Side-chain swaps in a minibinder for a bromodomain-containing protein

The starting design is a 72-residue minibinder of three helices, and modelling leaves it unclear where it sits on its target, a bromodomain-containing protein from Amniota. Every structure and outcome here is computed, and none is measured.

Target: MELQLTPFTVLLRSVLDQLQEKDSARIFAQPVNLKEVPDYLDHIKHPMDFSTMRKRLDAQGYKNLSEFEEDFNLIIDNCMKYNAKDTIFYRAAVRLRDQGGVNQVLEVLKKKVQH

Starting design: SDEEEEKFRSELLKLFTELEKAEEKLQKAKSSGDGDEEAIEEARKEINKVYQKIFEAIIRYPDAFIRILLSP

Computed backbone of the complex, before any changes:
Amino acid sequence: MELQLTPFTVLLRSVLDQLQEKDSARIFAQPVNLKEVPDYLDHIKHPMDFSTMRKRLDAQGYKNLSEFEEDFNLIIDNCMKYNAKDTIFYRAAVRLRDQGGVNQVLEVLKKKVQH
Amino acid sequence: SDEEEEKFRSELLKLFTELEKAEEKLQKAKSSGDGDEEAIEEARKEINKVYQKIFEAIIRYPDAFIRILLSP
Repeated sequence: MELQLTPFTVLLRSVLDQLQEKDSARIFAQPVNLKEVPDYLDHIKHPMDFSTMRKRLDAQGYKNLSEFEEDFNLIIDNCMKYNAKDTIFYRAAVRLRDQGGVNQVLEVLKKKVQH
Repeated sequence: SDEEEEKFRSELLKLFTELEKAEEKLQKAKSSGDGDEEAIEEARKEINKVYQKIFEAIIRYPDAFIRILLSP
């Protein structure tokens, strides 16, 4: 039974769309521009952003929820590592983390299962 | 089938209880004075294990998953 290729991808796409809507300033929409931030890779080993996640999702490249959550956490953790705590970038990452990506979808499923 | 949907619901209810406990453990670890990194990492490992079990249940009962997800 090959559930993970279609309905799982639909679920993750809905989650990704909701997460990206919460990034209204589009801070995390695209990879960090290395021409504008030339030292970025000195600090960040695994860059991540929503466009990169969407490409992987569209290629059905997420095998499980943990892989999706790992990439989402990279967006958050990279931002909080590179930027000082008193910046709008750091605070945007904190707010996005608190809204919870995979957890939000699982809460929807949890409520439907309990009904 | 209705039997498969009930098996899926029962399994998920148990797994969401496990998930709630693991999430409480993570929040407790985060709220300690210095943010105990070992406790945080252990709680994240427990959460990931529960996520894996949920994924395995979805693969085992795909029609039940879709029916439940799309229900009103």

Each mutant is built on the working design, the best so far, and compared with it. Swaps always refer to binder residues.

The first mutant combines E20F in helix 1, N48Q in helix 2, and F65V and L69Y in helix 3. The old residues have no assignable partners. The swaps yield a binder predicted to grip the target less firmly than the start. Its placement is also uncertain, so contacts offer no explanation.

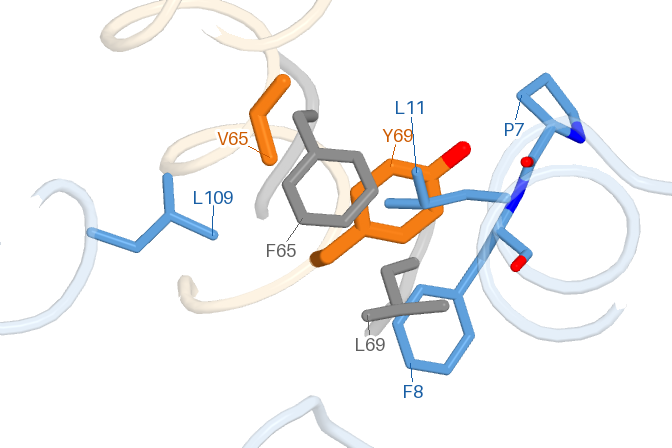
L69Y and F65V near target P7, F8, L11 and L109, with the old binder overlaid on the new pose, old side chains gray, new ones orange and target residues blue. The close-ups each come from a single predicted structure, whose polar contacts are dashed; a bond that most other predictions lack is treated as absent in the text.

Next come Q52K in helix 2, P62L in helix 3, and S71N and P72D in the tail, again with no known contacts. The computed binding call is a loss. The binder still finds no definite seat, and no single swap can be blamed.

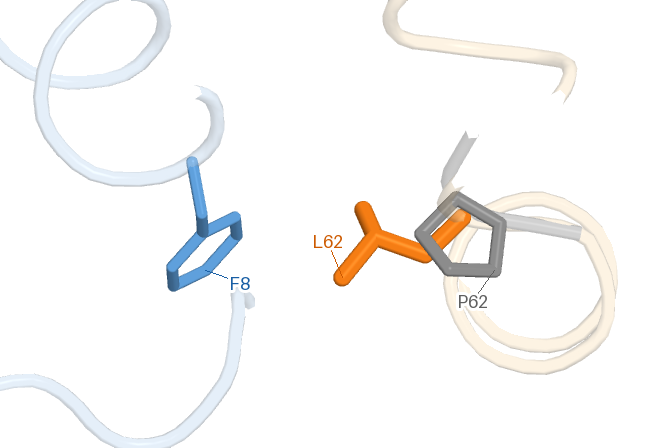
P62L near target F8, with the old binder overlaid on the new pose.

P62L is then tried alone, replacing the rigid proline early in helix 3. Should the binder carry it, affinity is expected to fall. Neither version docks reliably, so the cause is unclear.

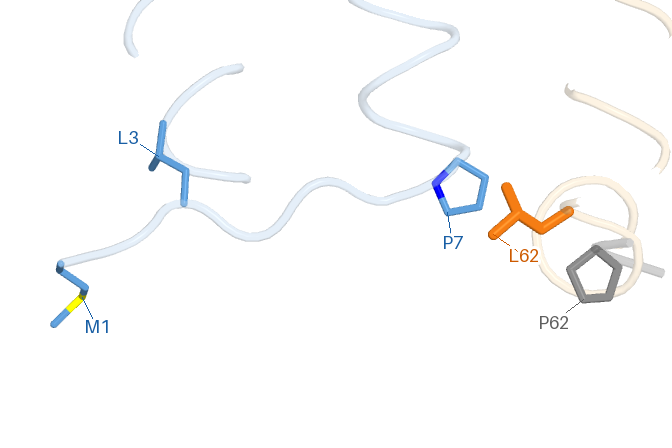
P62L with target M1, L3 and P7.

E23D, F55M, I68Q and S71W change each helix and the tail, with the old residues' partners still unknown. If they are applied, predicted binding goes down. The pose stays unresolved, and the starting design is kept.

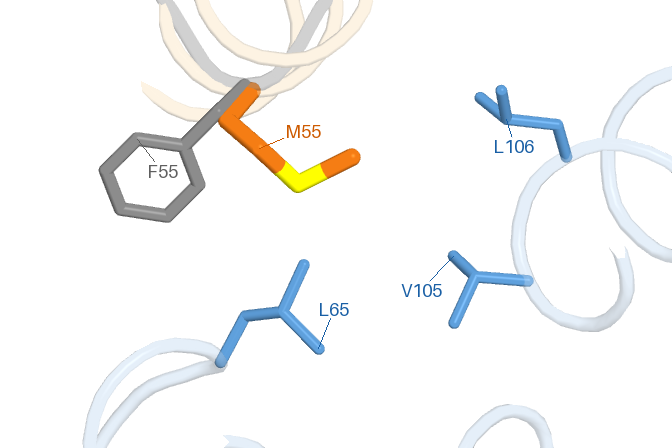
F55M near target L65, V105 and L106, with the old binder overlaid on the new pose.

Y51R replaces a helix 2 tyrosine, which has no established contact, with a long, positively charged side chain. It yields a binder predicted to grip more firmly, and becomes the working design. A definite pose now appears, in which R51 forms a salt bridge with target E69, hydrogen-bonds to target N103 and rests against target L106. Arginine can reach polar partners with its tip while laying its stem along a hydrophobic neighbor, which probably helps fix the binder in place.

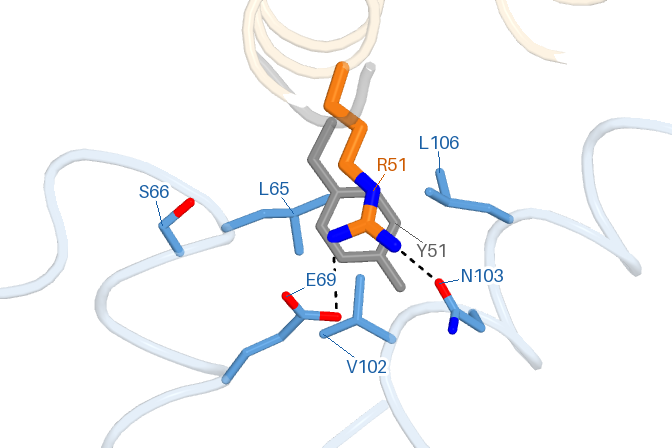
Y51R with target L65, S66, E69, V102, N103 and L106.

I58T puts a smaller, more polar residue in helix 2, where the isoleucine leans on target P7. The computed call is a large gain, and the swap is kept. T58 only grazes target L65 and L109, but contacts change elsewhere. Binder E20 now lies against target K110, and binder F55 against target S66 and L106, while binder R9 leaves target V113 and binder F65 leaves target L11. The likely benefit is that less bulk here lets the helices settle better.

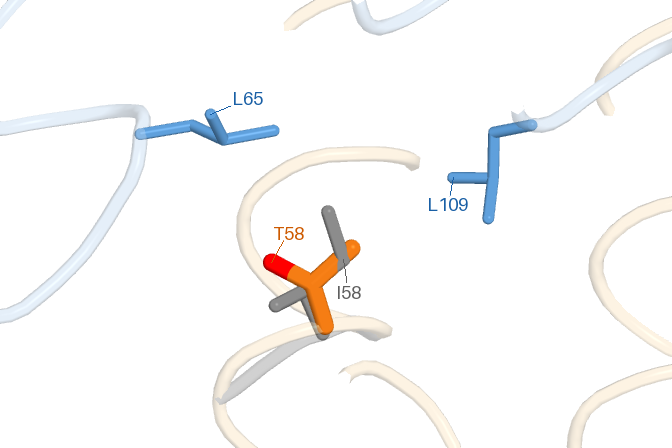
I58T near target L65 and L109, with the old binder overlaid on the new pose.

P62L returns on this background, where the proline makes no lasting contact with the target. With it, affinity is expected to fall sharply. The binder loses its defined pose altogether. Proline may shape the start of helix 3, an indirect role that would fit the earlier P62L results too.

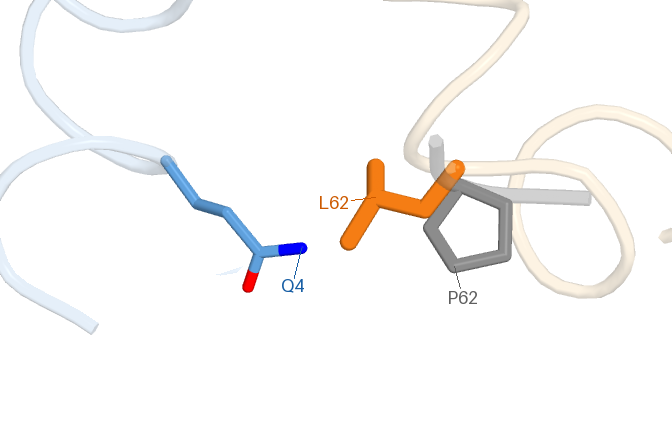
P62L with target Q4.

The next mutant carries R9K, Q52A, F55H and L70E. Binder R9 hydrogen-bonds to the backbone of target K112, and binder Q52 just brushes target S66. Binder F55 covers target L65, S66, E69, V102 and L106, and binder L70 meets target P7. With these swaps, modelled binding goes far down. K9 trades the hydrogen bond for contact with target V113, A52 has no regular partner, and H55 keeps target L65 and hydrogen-bonds to target E69. E70 still meets target P7, but binder L69 loses its backbone hydrogen bond to target K112. Reduced packing and lost hydrogen bonds may both contribute.

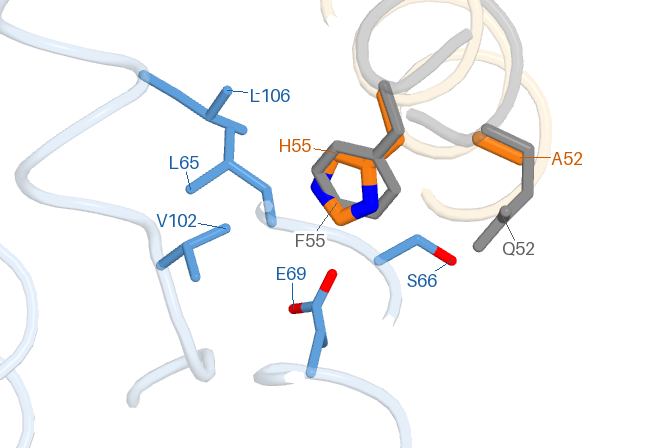
F55H and Q52A with target L65, S66, E69, V102 and L106.

F55H alone tests the phenylalanine spread over that same patch. It yields a binder predicted to hold the target less firmly. H55 touches target L65 and S66 and hydrogen-bonds to target E69, but no longer reaches target V102 or L106. The new bond apparently fails to repay the lost hydrophobic cover. The drop is smaller than in the previous mutant, suggesting that the other swaps there added to the cost.

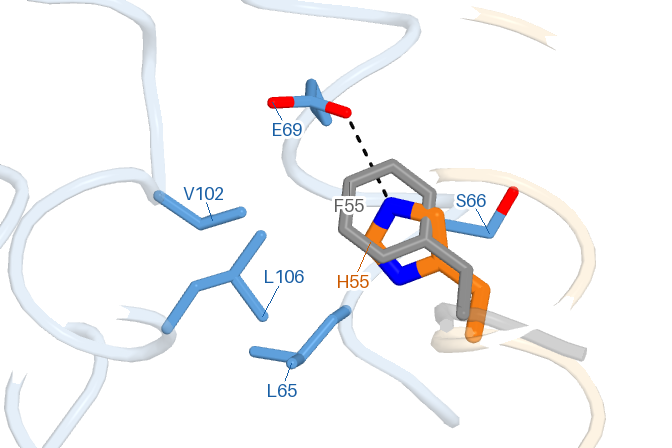
F55H with target L65, S66, E69, V102 and L106.

R51I puts a branched hydrocarbon in place of the arginine that engages target E69, N103 and L106. The computed call is a large loss. I51 keeps only target L106. Binder F55 loses that same leucine, while binder I66 picks up target P7. Since both tyrosine and isoleucine fare worse than arginine, the charged, hydrogen-bonding tip looks like the essential feature.

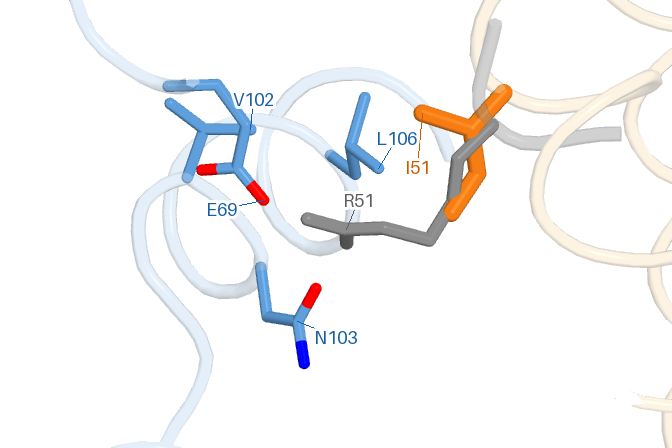
R51I with target E69, V102, N103 and L106.

E20I replaces the helix 1 glutamate that lies along target K110 and forms a salt bridge with it. Should the binder carry this swap, its predicted affinity falls steeply. I20 scarcely reaches the lysine, and the pose shifts. Binder F55 moves off target L65 and S66 and onto target F8, binder R9 returns to target V113, and binder R44 moves away from the like-charged target R97. The salt bridge probably helps hold the whole binder in register.

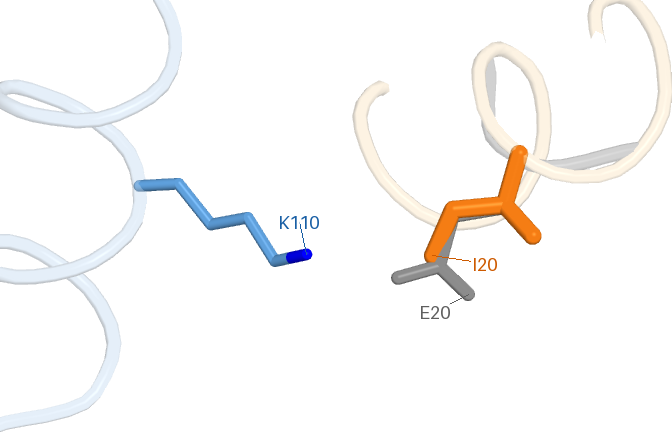
E20I near target K110, with the old binder overlaid on the new pose.

E23K, F55I, I59D and L69I arrive together. Binder E23 has no regular partner, F55 covers the patch around target L65 and V102, and I59 touches target N64. Binder L69 rests on target L11, and its backbone hydrogen-bonds to target K112. If these swaps are applied, predicted binding goes up, and all four enter the working design.

K23 forms a salt bridge with target E107, and D59 keeps target N64 while adding a hydrogen bond to target S66. I55 retains target L65, S66, E69 and V102 but gives up L106. I69 loses the backbone bond and nestles among target L11, V108 and L109. Binder F8 also gains target L109, and binder F65 gains target V105. Better polar pairing at the rim and closer hydrophobic packing are both plausible causes, but the credit cannot be divided among the swaps.

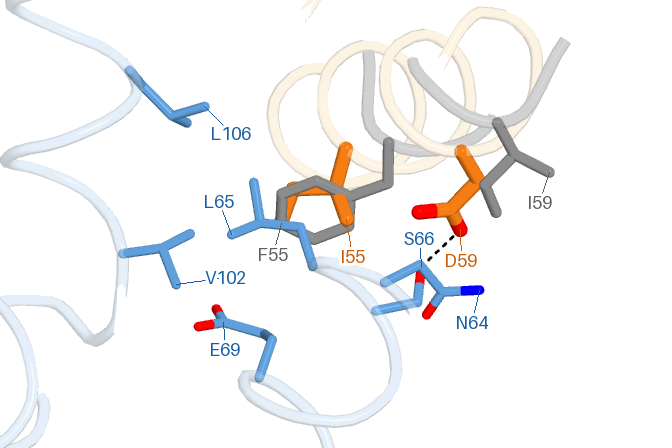
F55I and I59D with target N64, L65, S66, E69, V102 and L106.

The next set is F16W, E20Y, R51I and I55Y. Binder F16 spans target L106, L109, K110 and V113, while binder E20 and R51 pair with target K110 and E69, and I55 sits on the patch around target V102. The set yields a binder predicted to grip far less firmly. W16 keeps only target L106 and K110, Y20 has no stable partner, and I51 meets only target L106. Y55 holds its patch and adds a hydrogen bond to target E69. The links from binder K23 to target E107 and binder D59 to target S66 also break. Losing the salt bridges is a likely cause, in line with the single swaps at 20 and 51, and the separate effects of W16 and Y55 are unknown.

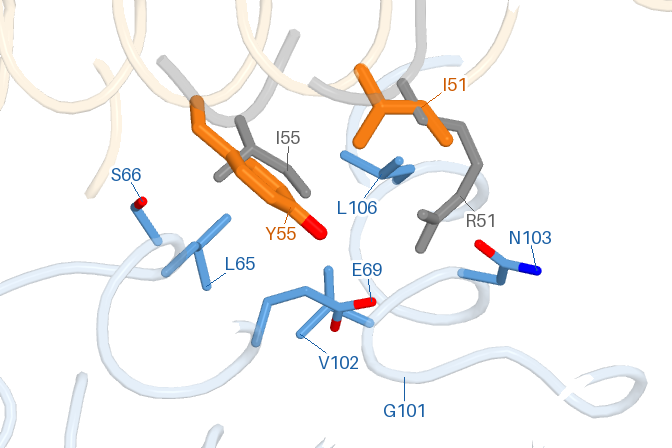
I55Y and R51I with target L65, S66, E69, G101, V102, N103 and L106.

S32A removes a hydroxyl from a helix 1 residue with no sustained target contact. The computed call is essentially no change, and the serine stays. Alanine makes no contact either, presumably because the position lies away from the interface.

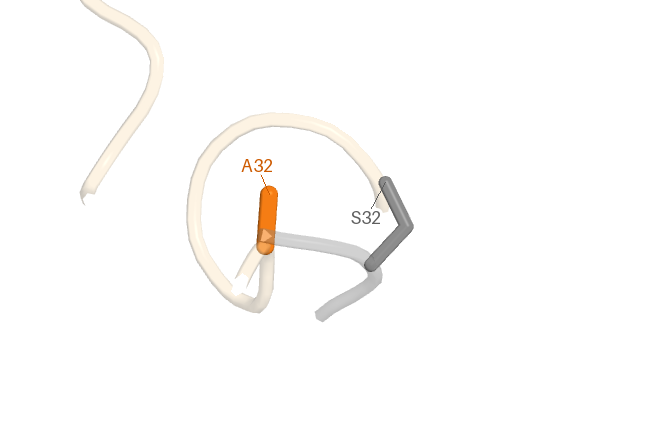
S32A, with no target residue near enough to draw.

F8T, F16M, Q52R and T58L come next. Binder F8 rests on target L109, and binder F16 spans target L106, L109, K110 and V113. Binder Q52 skims target E69, and binder T58 skims target L65 and L109. With these swaps, affinity is expected to fall a long way. T8 and R52 have no lasting contacts, M16 misses target V113, and L58 presses on target L109. Binder L13 loses target Q114, and binder I69 loses target L11. Removing aromatic rings and restoring bulk at 58 could each disturb the fit. The latter would agree with I58T, but neither is isolated here.

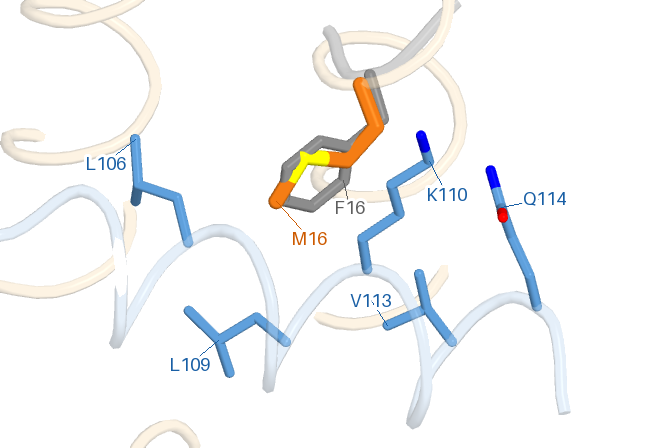
F16M with target L106, L109, K110, V113 and Q114.

D63P places a proline early in helix 3, at an aspartate with no regular target partner. If it is applied, modelled binding stays about flat, so it is not adopted. P63 also stays clear of the target, though binder I69 gains target V105. The first turn of a helix often tolerates proline, which may explain the result.

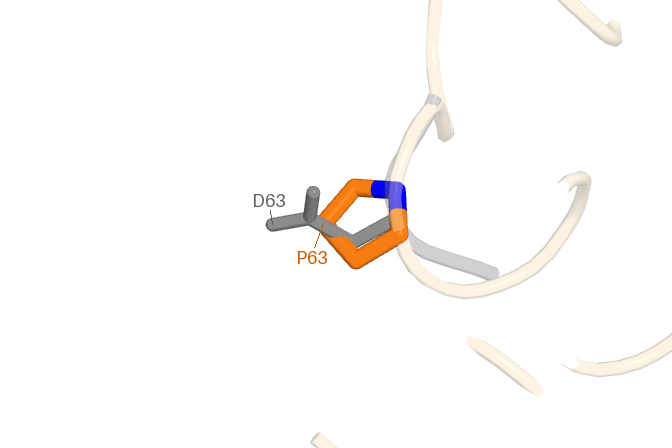
D63P, with no target residue near enough to draw.

L12A trims a helix 1 leucine that contacts target L109 and V113. It yields a binder predicted to grip about as firmly, and the leucine stays. A12 keeps target V113, and binder R51 gains target L106. Binder F8, F16 and I69 also meet target L109 in the working design, which may make the leucine's share dispensable.

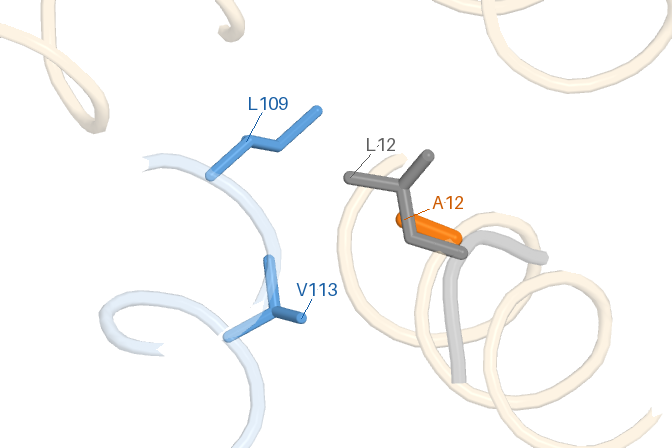
L12A with target L109 and V113.

The best design overall carries E23K, Y51R, F55I, I58T, I59D and L69I. It has a well-defined modelled interface and is predicted to bind far better than the start.

Final design: SDEEEEKFRSELLKLFTELEKAKEKLQKAKSSGDGDEEAIEEARKEINKVRQKIIEATDRYPDAFIRIILSP

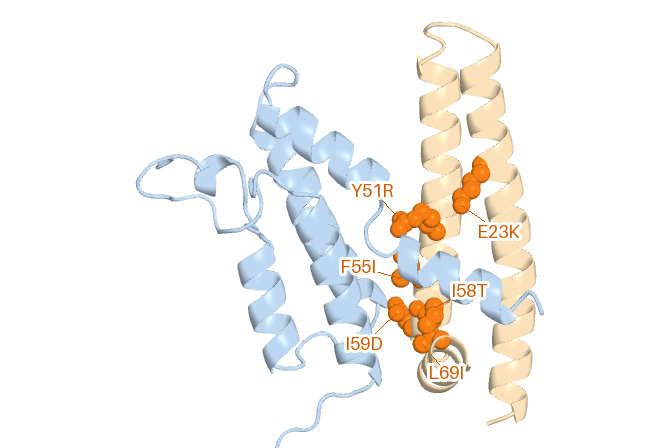
The final complex, with the target pale blue, the binder pale orange and side chains that differ from the start as orange spheres.

The predictions favor a binder that covers the target's hydrophobic helical surface and pairs with the charges around it. The clearest needs are arginine at binder position 51, for target E69 and N103, and glutamate at 20, for target K110. Lysine at 23, facing target E107, and aspartate at 59, beside target N64 and S66, suit the rim, though their support comes only from a combined mutant.

In the middle, the models favor a hydrophobic side chain at binder 55, phenylalanine or isoleucine, over target L65 and V102. Binder F8, F16, F65, I68 and I69 gather around target L109, and binder I66 and L70 cover target F8 and P7, though none of these is tested alone. Position 58 does better with a small threonine than with isoleucine, and position 62 with proline than with leucine, while 12, 32 and 63 tolerate the swaps tried. The predictions argue against replacing the charges at 20 and 51 with hydrophobic side chains, adding bulk at 58, or giving up hydrophobic cover at 55 for a hydrogen bond.